Design review of a nanobody against Treponema ribosomal silencing factor RsfS

Target sequence: MIENFDFYTPALELGKLLRDFKGENVVVLDLRDKNIWTDFFVVCTVTSAAHSAGLEKRVYEFLPEHNLEEYHTKRKSPDGDEWRLIDLGGIVVHLMSETARNFYSLEKIWFDSKNILED

Starting nanobody, numbered sequentially rather than by an antibody scheme: QVQLAESGGGLVQAGGSLRLSCAASGRSFSDYAMGWFRQAPGKERDFVAGIRAHGGSTYYADSVKGRFTITRDNYKNTLYLQMDSLKPEDTAVYYCKGERFDWDTLELIDVWGQGTLVTVSS

Here is the predicted structure of the unmutated complex.
């Protein structure tokens, strides 16, 4: 268990942030007992490329306030405008069109993970 | 792809210290989250410590917290486990593990080393 940095609280706050800025069907998946690679997925449906870009901007503004940094991966956009991700190490944020979200089914890959974001 | 080889195991007295190394060969070591697991005879392989691919975040099993320290050197492609205040119950084969997520197949990819034996005598 990591005691020096808490990814749980910022993952929940990111989920609420995306919801507040009209991200649809926002979930925060707890993956801590499934792997050593990451702790949380924050998954959000976006309605357009512009909506995705707007939410992405809000995420970047959130990072310094919470001592988070983006890890630059080779695959920031696994599916162009349909799916963008922001890798924060212990949190990976996914901004996906409804089509991509249904097609790739990230929640089904770890089907027994809990969504920890309330109402 | 990455291949992993552990070293540094051996016999040590209770209260002593030991440093394990895990050398990675191949490319993209920095893309892997890394961890140490251990397996005592007749038991399942248990998590010991982990370190993220980036950001330096570390985490530990409760049984080793405060005694073990995981670090990595991406320049040398090497993972370390510093084990202090060793107890007989730390006796196990210690395994190095790497994990990365494959965004093309949407699968978690893992690799394991072959293990190094640590024996802690009382």
């Amino acid at each position: 268990m990591i005691e020096n940095f808490d990814f749980y609280t910022p993952a929940l706050e990111l989920g609420k942030l995306l919801r507040d800025f009209k991200g649809e069907n926002v979930v925060v998946l707890d993956l801590r007992d499934k792997n050593i690679w990451t702790d949380f997925f924050v998954v959000c449906t976006v309605t357009s490329a512009a909506h995705s870009a707007g939410l992405e901007k809000r995420v970047y503004e959130f990072l310094p306030e919470h001592n988070l940094e983006e890890y630059h991966t080779k695959r920031k956009s696994p599916d162009g405008d349909e799916w963008r991700l922001i890798d924060l190490g212990g949190i990976v944020v996914h901004l996906m069109s409804e089509t991509a979200r249904n097609f790739y089914s990230l929640e089904k890959i770890w089907f027994d993970s809990k969504n920890i974001l309330e109402d | 792809q990455v291949q992993l080889a552990e070293s540094g195991g051996g016999l040590v007295q209770a209260g002593g210290s030991l440093r394990l190394s895990c050398a990675a060969s191949g490319r993209s070591f920095s893309d892997y989250a890394m961890g140490w697991f251990r397996q005592a005879p007749g038991k399942e392989r248990d998590f010991v410590a982990g370190i993220r691919a980036h950001g330096g975040s570390t985490y530990y099993a409760d049984s080793v917290k405060g005694r073990f320290t995981i670090t990595r050197d991406n320049y040398k492609n090497t993972l370390y486990l510093q084990m202090d205040s060793l107890k007989p119950e730390d006796t196990a084969v210690y395994y190095c593990k790497g994990e990365r997520f494959d965004w093309d197949t949407l699968e978690l990819i893992d690799v394991w080393g072959q293990g190094t034996l640590v024996t802690v005598s009382s």

All structures and effects described here come from computation, not measurement.

The first variant, S57W/Y59V, leaves predicted affinity about the same. In CDR2, Trp57 reaches target Phe5 and Phe7, while Val59 trades tyrosine's hydrogen bond to the target's Ile36 backbone for contact with Met1 and Ile2. Gain and loss may cancel, and the starting design remains the current lead.

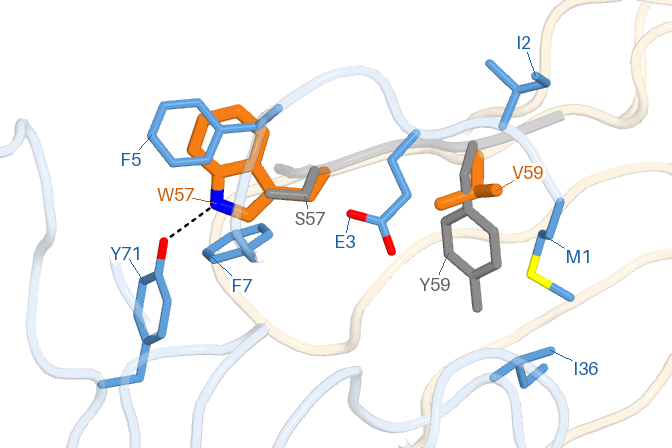
S57W/Y59V near target Ile2, Phe5, Phe7 and Ile36, with old side chains gray, new ones orange and target residues blue. Each close-up shows one of several predicted models, with close polar atoms joined by dashes; the text goes by what most predictions agree on, which may be fewer bonds.

R52F/Y59L is predicted to bind far more weakly. In the current lead, both CDR2 residues hydrogen-bond to the target's Ile36 backbone, and Arg52 forms a salt bridge with target Asp39. Neither new side chain can supply these bonds, a plausible cause, though the variant cannot be placed reliably.

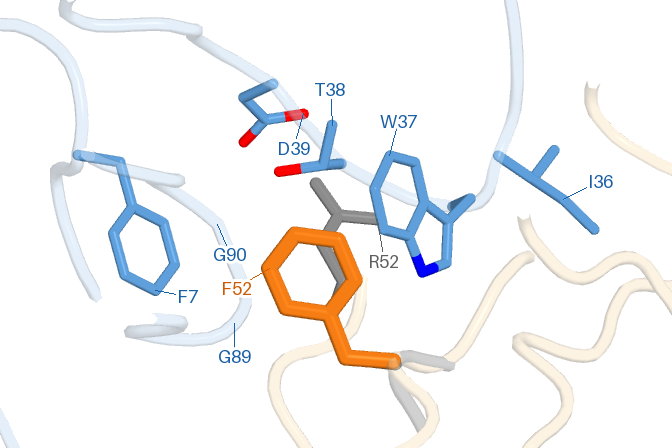
R52F, laid onto the earlier design's pose, near target Ile36, Thr38 and Asp39.

With A33Y alone, predicted affinity is far lower. Ala33 in CDR1 sits against target Ile36 and Trp37, where a tyrosine ring probably has no room. The variant's binding position is uncertain, so crowding is only an inference.

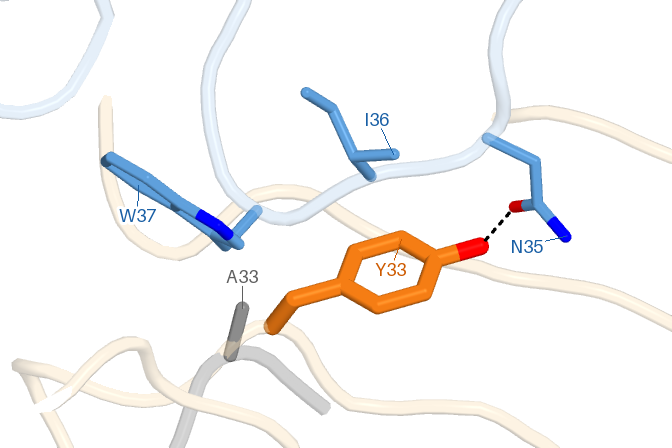
A33Y beside target Asn35, Ile36 and Trp37.

F101A/D104E ranks lower. In CDR3, Ala101 still meets target Trp37 but loses phenylalanine's contact with Trp110. Glu104 preserves the salt bridge to target Arg75, making the missing ring the likelier cause.

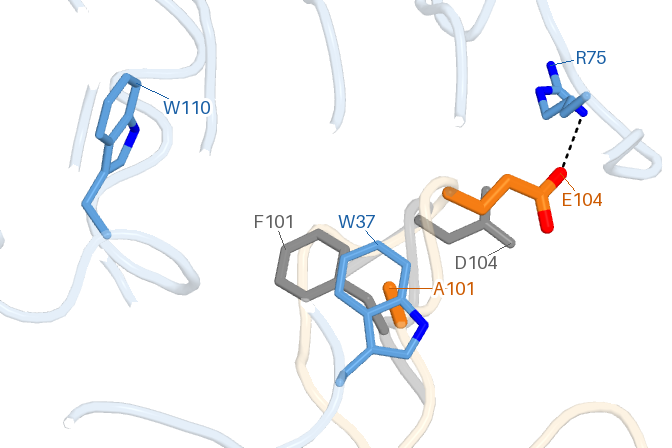
F101A/D104E with target Trp37, Arg75 and Trp110.

Predicted affinity is higher for W103Y/L106I, which becomes the current lead. Tyr103 keeps target Trp83, Leu85 and His94 and adds Pro78, giving up Trp37, Phe41 and Val92. Ile106 retains its hydrophobic neighbors and adds the target's Leu106. Nearby, binder Phe101 also reaches that leucine and binder Leu108 reaches target Trp110, so CDR3 may fit better as a whole.

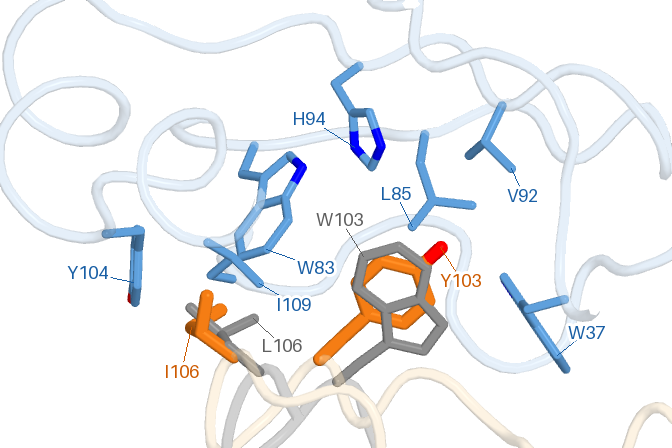
W103Y/L106I among target Trp83, Leu85, His94, Tyr104 and Ile109.

The single swap L108A is predicted to bind more weakly. Leu108 in CDR3 spans target Asn35 and Trp110, whereas alanine only grazes Trp110. Binder Glu99 also loses its hydrogen bond to the target's Trp37 backbone, suggesting that leucine's bulk supports neighboring contacts.

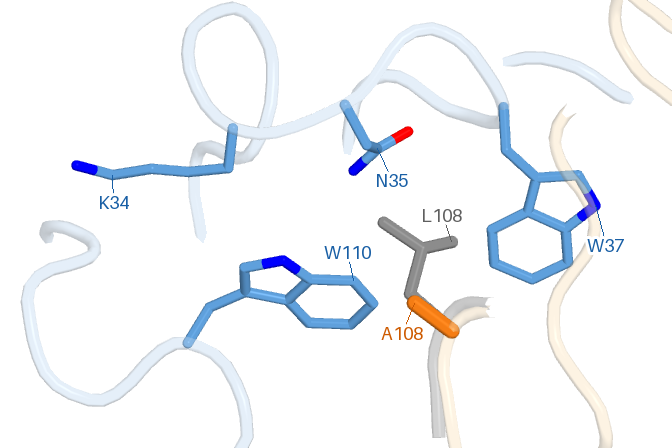
L108A near target Asn35, Trp37 and Trp110.

H54V/D104S ranks higher and takes over as the current lead. Val54 in CDR2 stays on target Tyr71, exchanging His72 for Asp87 and Gly89, and binder Tyr60 gains a backbone hydrogen bond to target Asn4. Ser104 abandons the salt bridge with target Arg75, which thus seems dispensable, although neither swap can be credited alone.

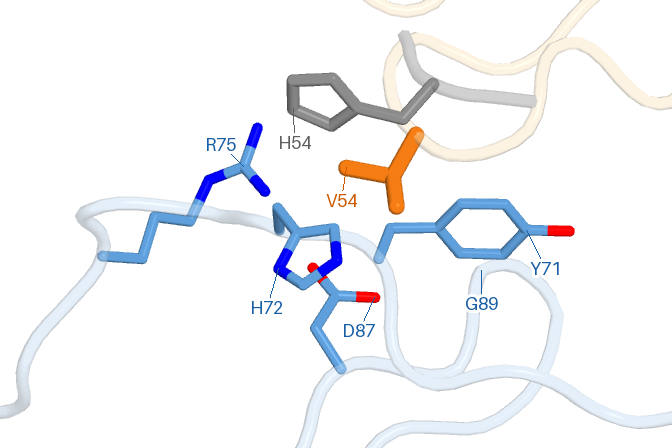
H54V with target Tyr71, His72, Asp87 and Gly89.

For S57R/I106L, predicted affinity is lower. Arg57 reaches target Phe5 and Phe7 but brings a charge to a nonpolar patch. Binder Leu106 touches target Tyr104 in place of the target's Leu106, and binder Arg52 shifts from target Gly89 and Gly90 toward Ile36 and Trp37. Either swap could be responsible.

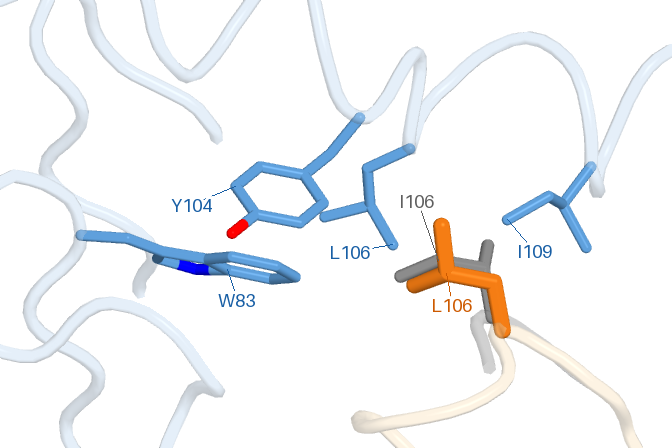
I106L among target Trp83, Tyr104, Leu106 and Ile109.

Y59R/F101I ranks far lower. Arg59 leaves the target's Ile36 backbone to hydrogen-bond with those of Arg32 and Asn35, and binder Tyr60 loses its bond to target Asn4. Ile101 keeps target Trp37 but loses Leu106, Ile109 and Trp110, hinting that a branched hydrophobic side chain cannot replace the ring.

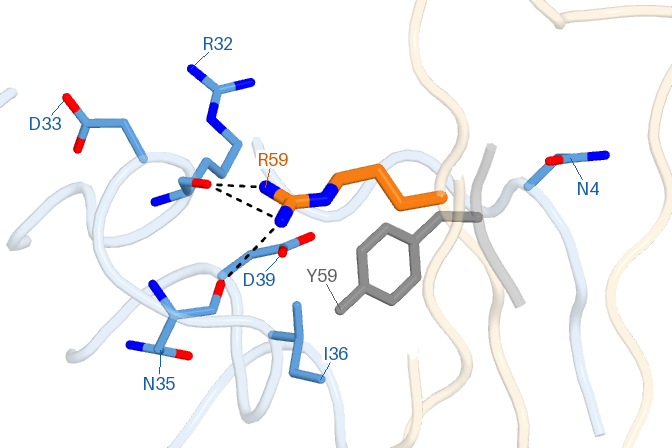
Y59R near target Asn4, Arg32, Asn35 and Ile36.

S57F is predicted to bind more tightly and becomes the current lead. Serine scarcely reaches target Phe7, while phenylalanine nestles among Ile2, Phe5, Phe7, Tyr71 and Gly89. Binder Gly56 also gains a backbone hydrogen bond with target Ile2. Burying an uncharged ring in this hydrophobic patch probably explains the gain.

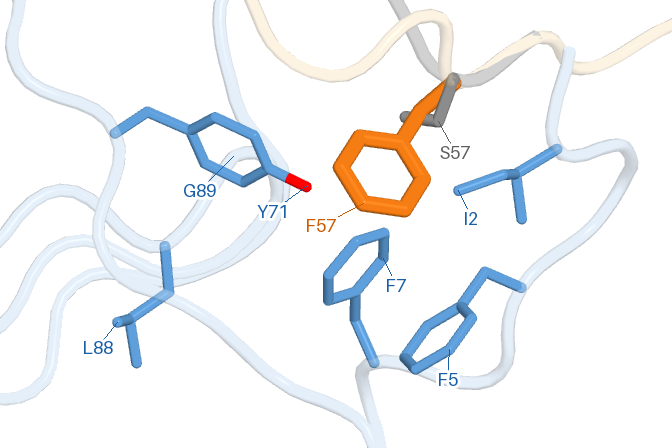
S57F among target Ile2, Phe5, Phe7, Tyr71 and Gly89.

Predicted affinity is far lower with F57W/Y103G, and its modelled placement is unreliable. Glycine removes the ring that lay against target Trp83, Leu85 and His94, and may loosen CDR3. Trp57 was tolerated in the first variant, so suspicion falls mainly on Gly103.

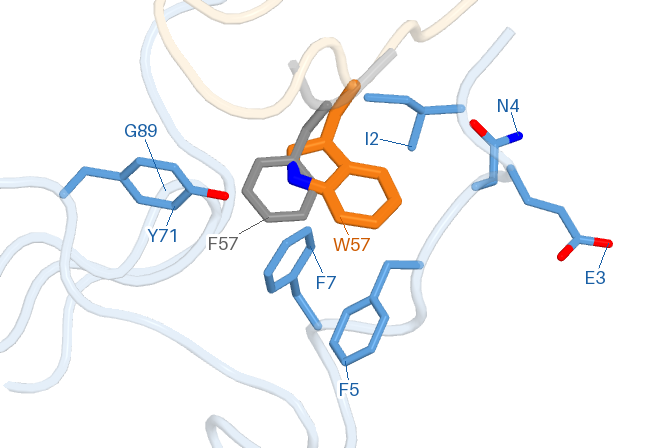
F57W near target Ile2, Phe5, Phe7 and Tyr71.

K97E/E107H ranks about level with the current lead, which is kept. Glu97 largely withdraws from target Ile36, and binder position 107 only brushes target Ile109 before and after. Neither CDR3 residue had a salt bridge to the target, which may be why changing their charges matters little.

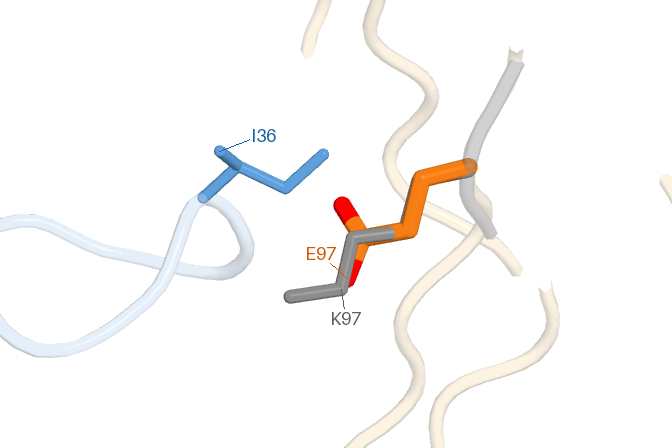
K97E beside target Ile36.

F101S/I106L is predicted to bind far more weakly. Small, polar Ser101 retains only target Trp37, leaving Leu106, Ile109 and Trp110. Binder Leu106 trades target Tyr104 for His94, while binder Tyr103 loses target Trp83 and His94. The disruption appears to spread across CDR3's hydrophobic contacts.

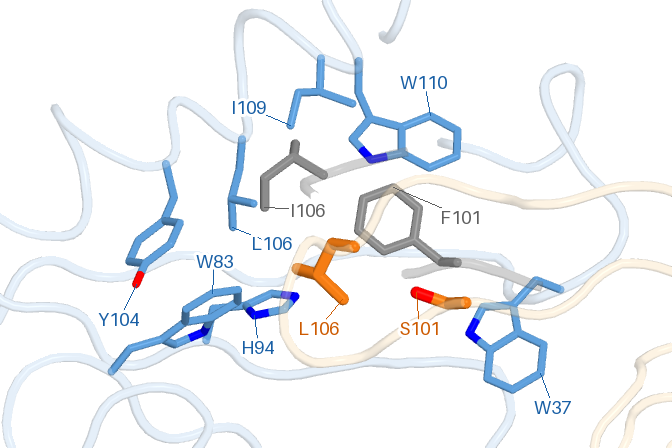
F101S/I106L with target Trp37, Trp83, His94, Leu106 and Trp110.

G35V/Y103W ranks lower. Trp103 touches more of the target than tyrosine does, adding Trp37, Phe41, Arg75 and Val92, so more contact does not guarantee a gain. Val35 in CDR1 meets target Ile36, but binder framework residues Phe37 and Phe47 lose it. Either larger side chain might be displacing its neighbors.

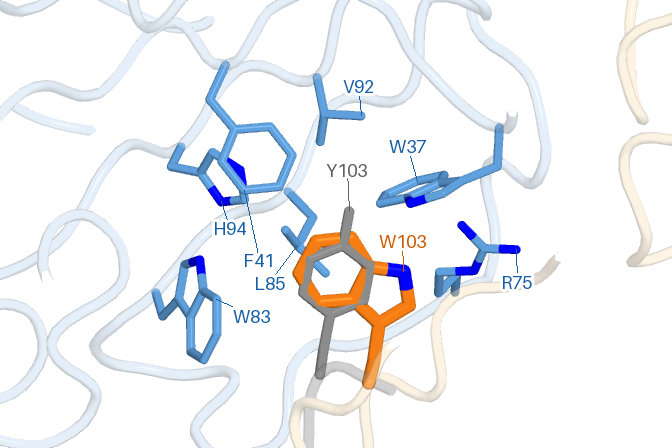
Y103W among target Trp37, Phe41, Trp83, Leu85 and His94.

With D31E/Y103R, predicted affinity is far lower despite new salt bridges from Glu31 in CDR1 to target Arg75 and from Arg103 to target Asp87. Arg103 loses target Trp83 and His94 and approaches the like charge of Arg75, while binder Phe101 loses target Leu106 and Trp110. The charge pairs seem a poor substitute for aromatic packing.

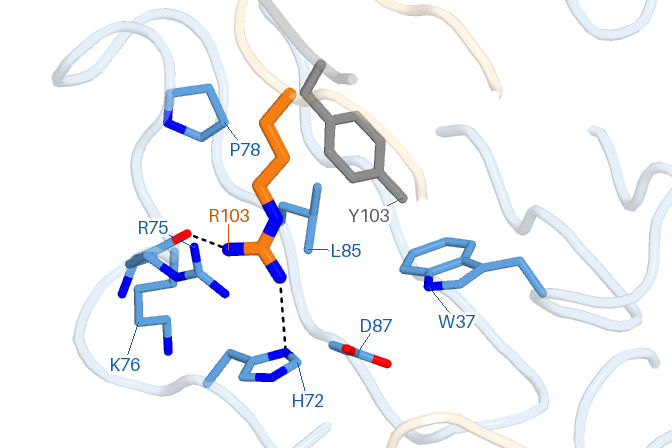
Y103R near target Arg75, Leu85 and Asp87.

R100M/F101Y is predicted to bind more weakly. Met100 rests against target Trp37 as arginine did. Tyr101 hydrogen-bonds to the target's Leu106 backbone and gains Phe41, but no longer reaches Trp110. The hydroxyl may pull the ring out of position, though losing arginine could also contribute.

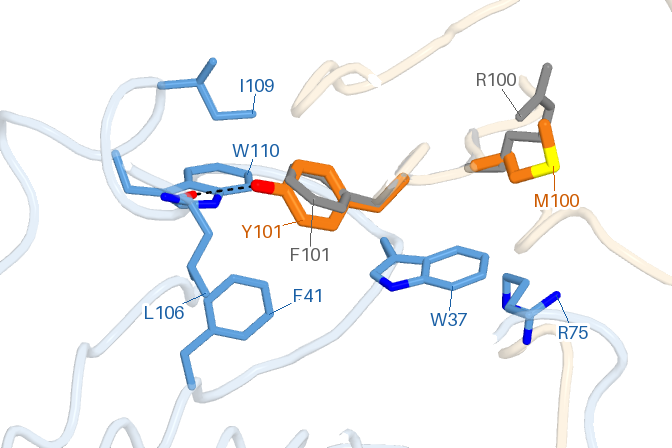
R100M/F101Y with target Trp37, Phe41, Leu106 and Trp110.

Y103A/I106K ranks far lower. Ala103 is too short to reach target Trp83, Leu85 and His94. Lys106 keeps target Trp83 and Tyr104 but brings a charge to a hydrophobic surface, and both it and binder Phe101 lose the target's Leu106. Both swaps plausibly weaken the same cluster.

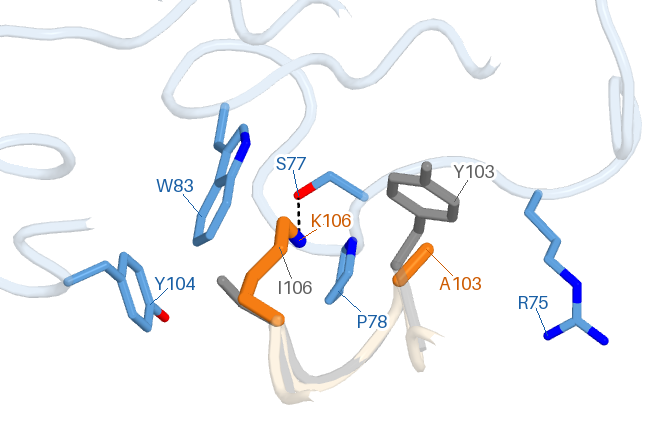
Y103A/I106K near target Pro78, Trp83 and Tyr104, with the old binder laid onto the new pose.

T58V leaves predicted affinity essentially unchanged and is not carried forward. Valine in this CDR2 position keeps threonine's contact with target Met1, adds Glu3 and preserves the hydrogen bonds with Ile2 and Asn4. Those bonds run between backbones, which probably makes the side-chain hydroxyl unnecessary.

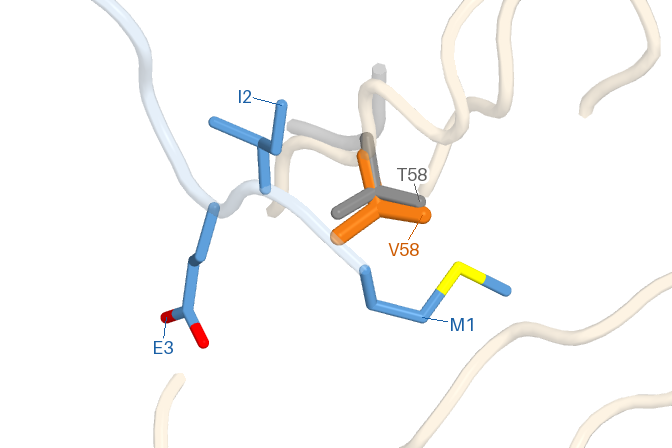
T58V beside target Met1, Ile2 and Glu3.

The best design overall is the lead established by S57F, carrying H54V/S57F/W103Y/D104S/L106I. It is predicted to bind far more tightly than the start, with a confidently modelled interface.

Final sequence: QVQLAESGGGLVQAGGSLRLSCAASGRSFSDYAMGWFRQAPGKERDFVAGIRAVGGFTYYADSVKGRFTITRDNYKNTLYLQMDSLKPEDTAVYYCKGERFDYSTIELIDVWGQGTLVTVSS

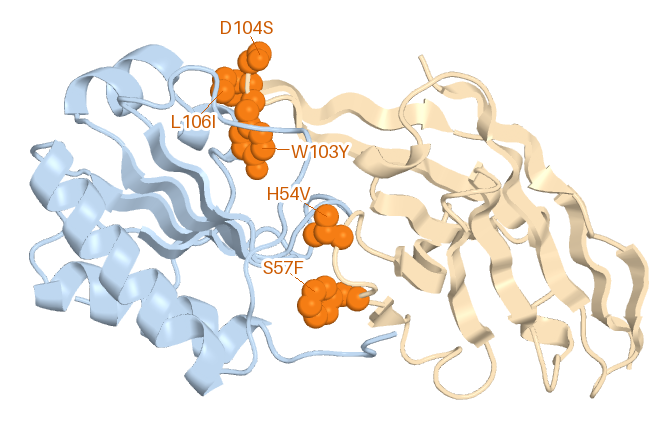
The final complex, with the target pale blue, the binder pale orange and side chains that differ from the start as orange spheres.

The predictions favor a binder that grips the target's Ile36 and Trp37 loop and covers the hydrophobic surfaces around it. At that loop, they favor a small residue at binder position 33, with Arg52, Tyr59 and Glu99 hydrogen-bonding to the target backbone and Arg52 pairing with target Asp39. In CDR2, Phe57 suits the patch around target Phe5, Phe7 and Tyr71, aided by Val54 and by backbone pairing of Gly56 and Thr58 with the target's N-terminus.

In CDR3, the predictions favor Phe101 against target Trp37 and Trp110, Tyr103 against target Trp83, Leu85 and His94, and aliphatic bulk from Ile106 and Leu108. Only the effects at 33, 57 and 108 are isolated by single swaps, so the other preferences are less certain. The changes to avoid are a bulky ring at 33, shrinking 101, 103 or 108, and putting charges into the hydrophobic patches, even where they form salt bridges. Binder positions 58, 97 and 107 appear more tolerant, and the predictions show no need for a salt bridge to target Arg75.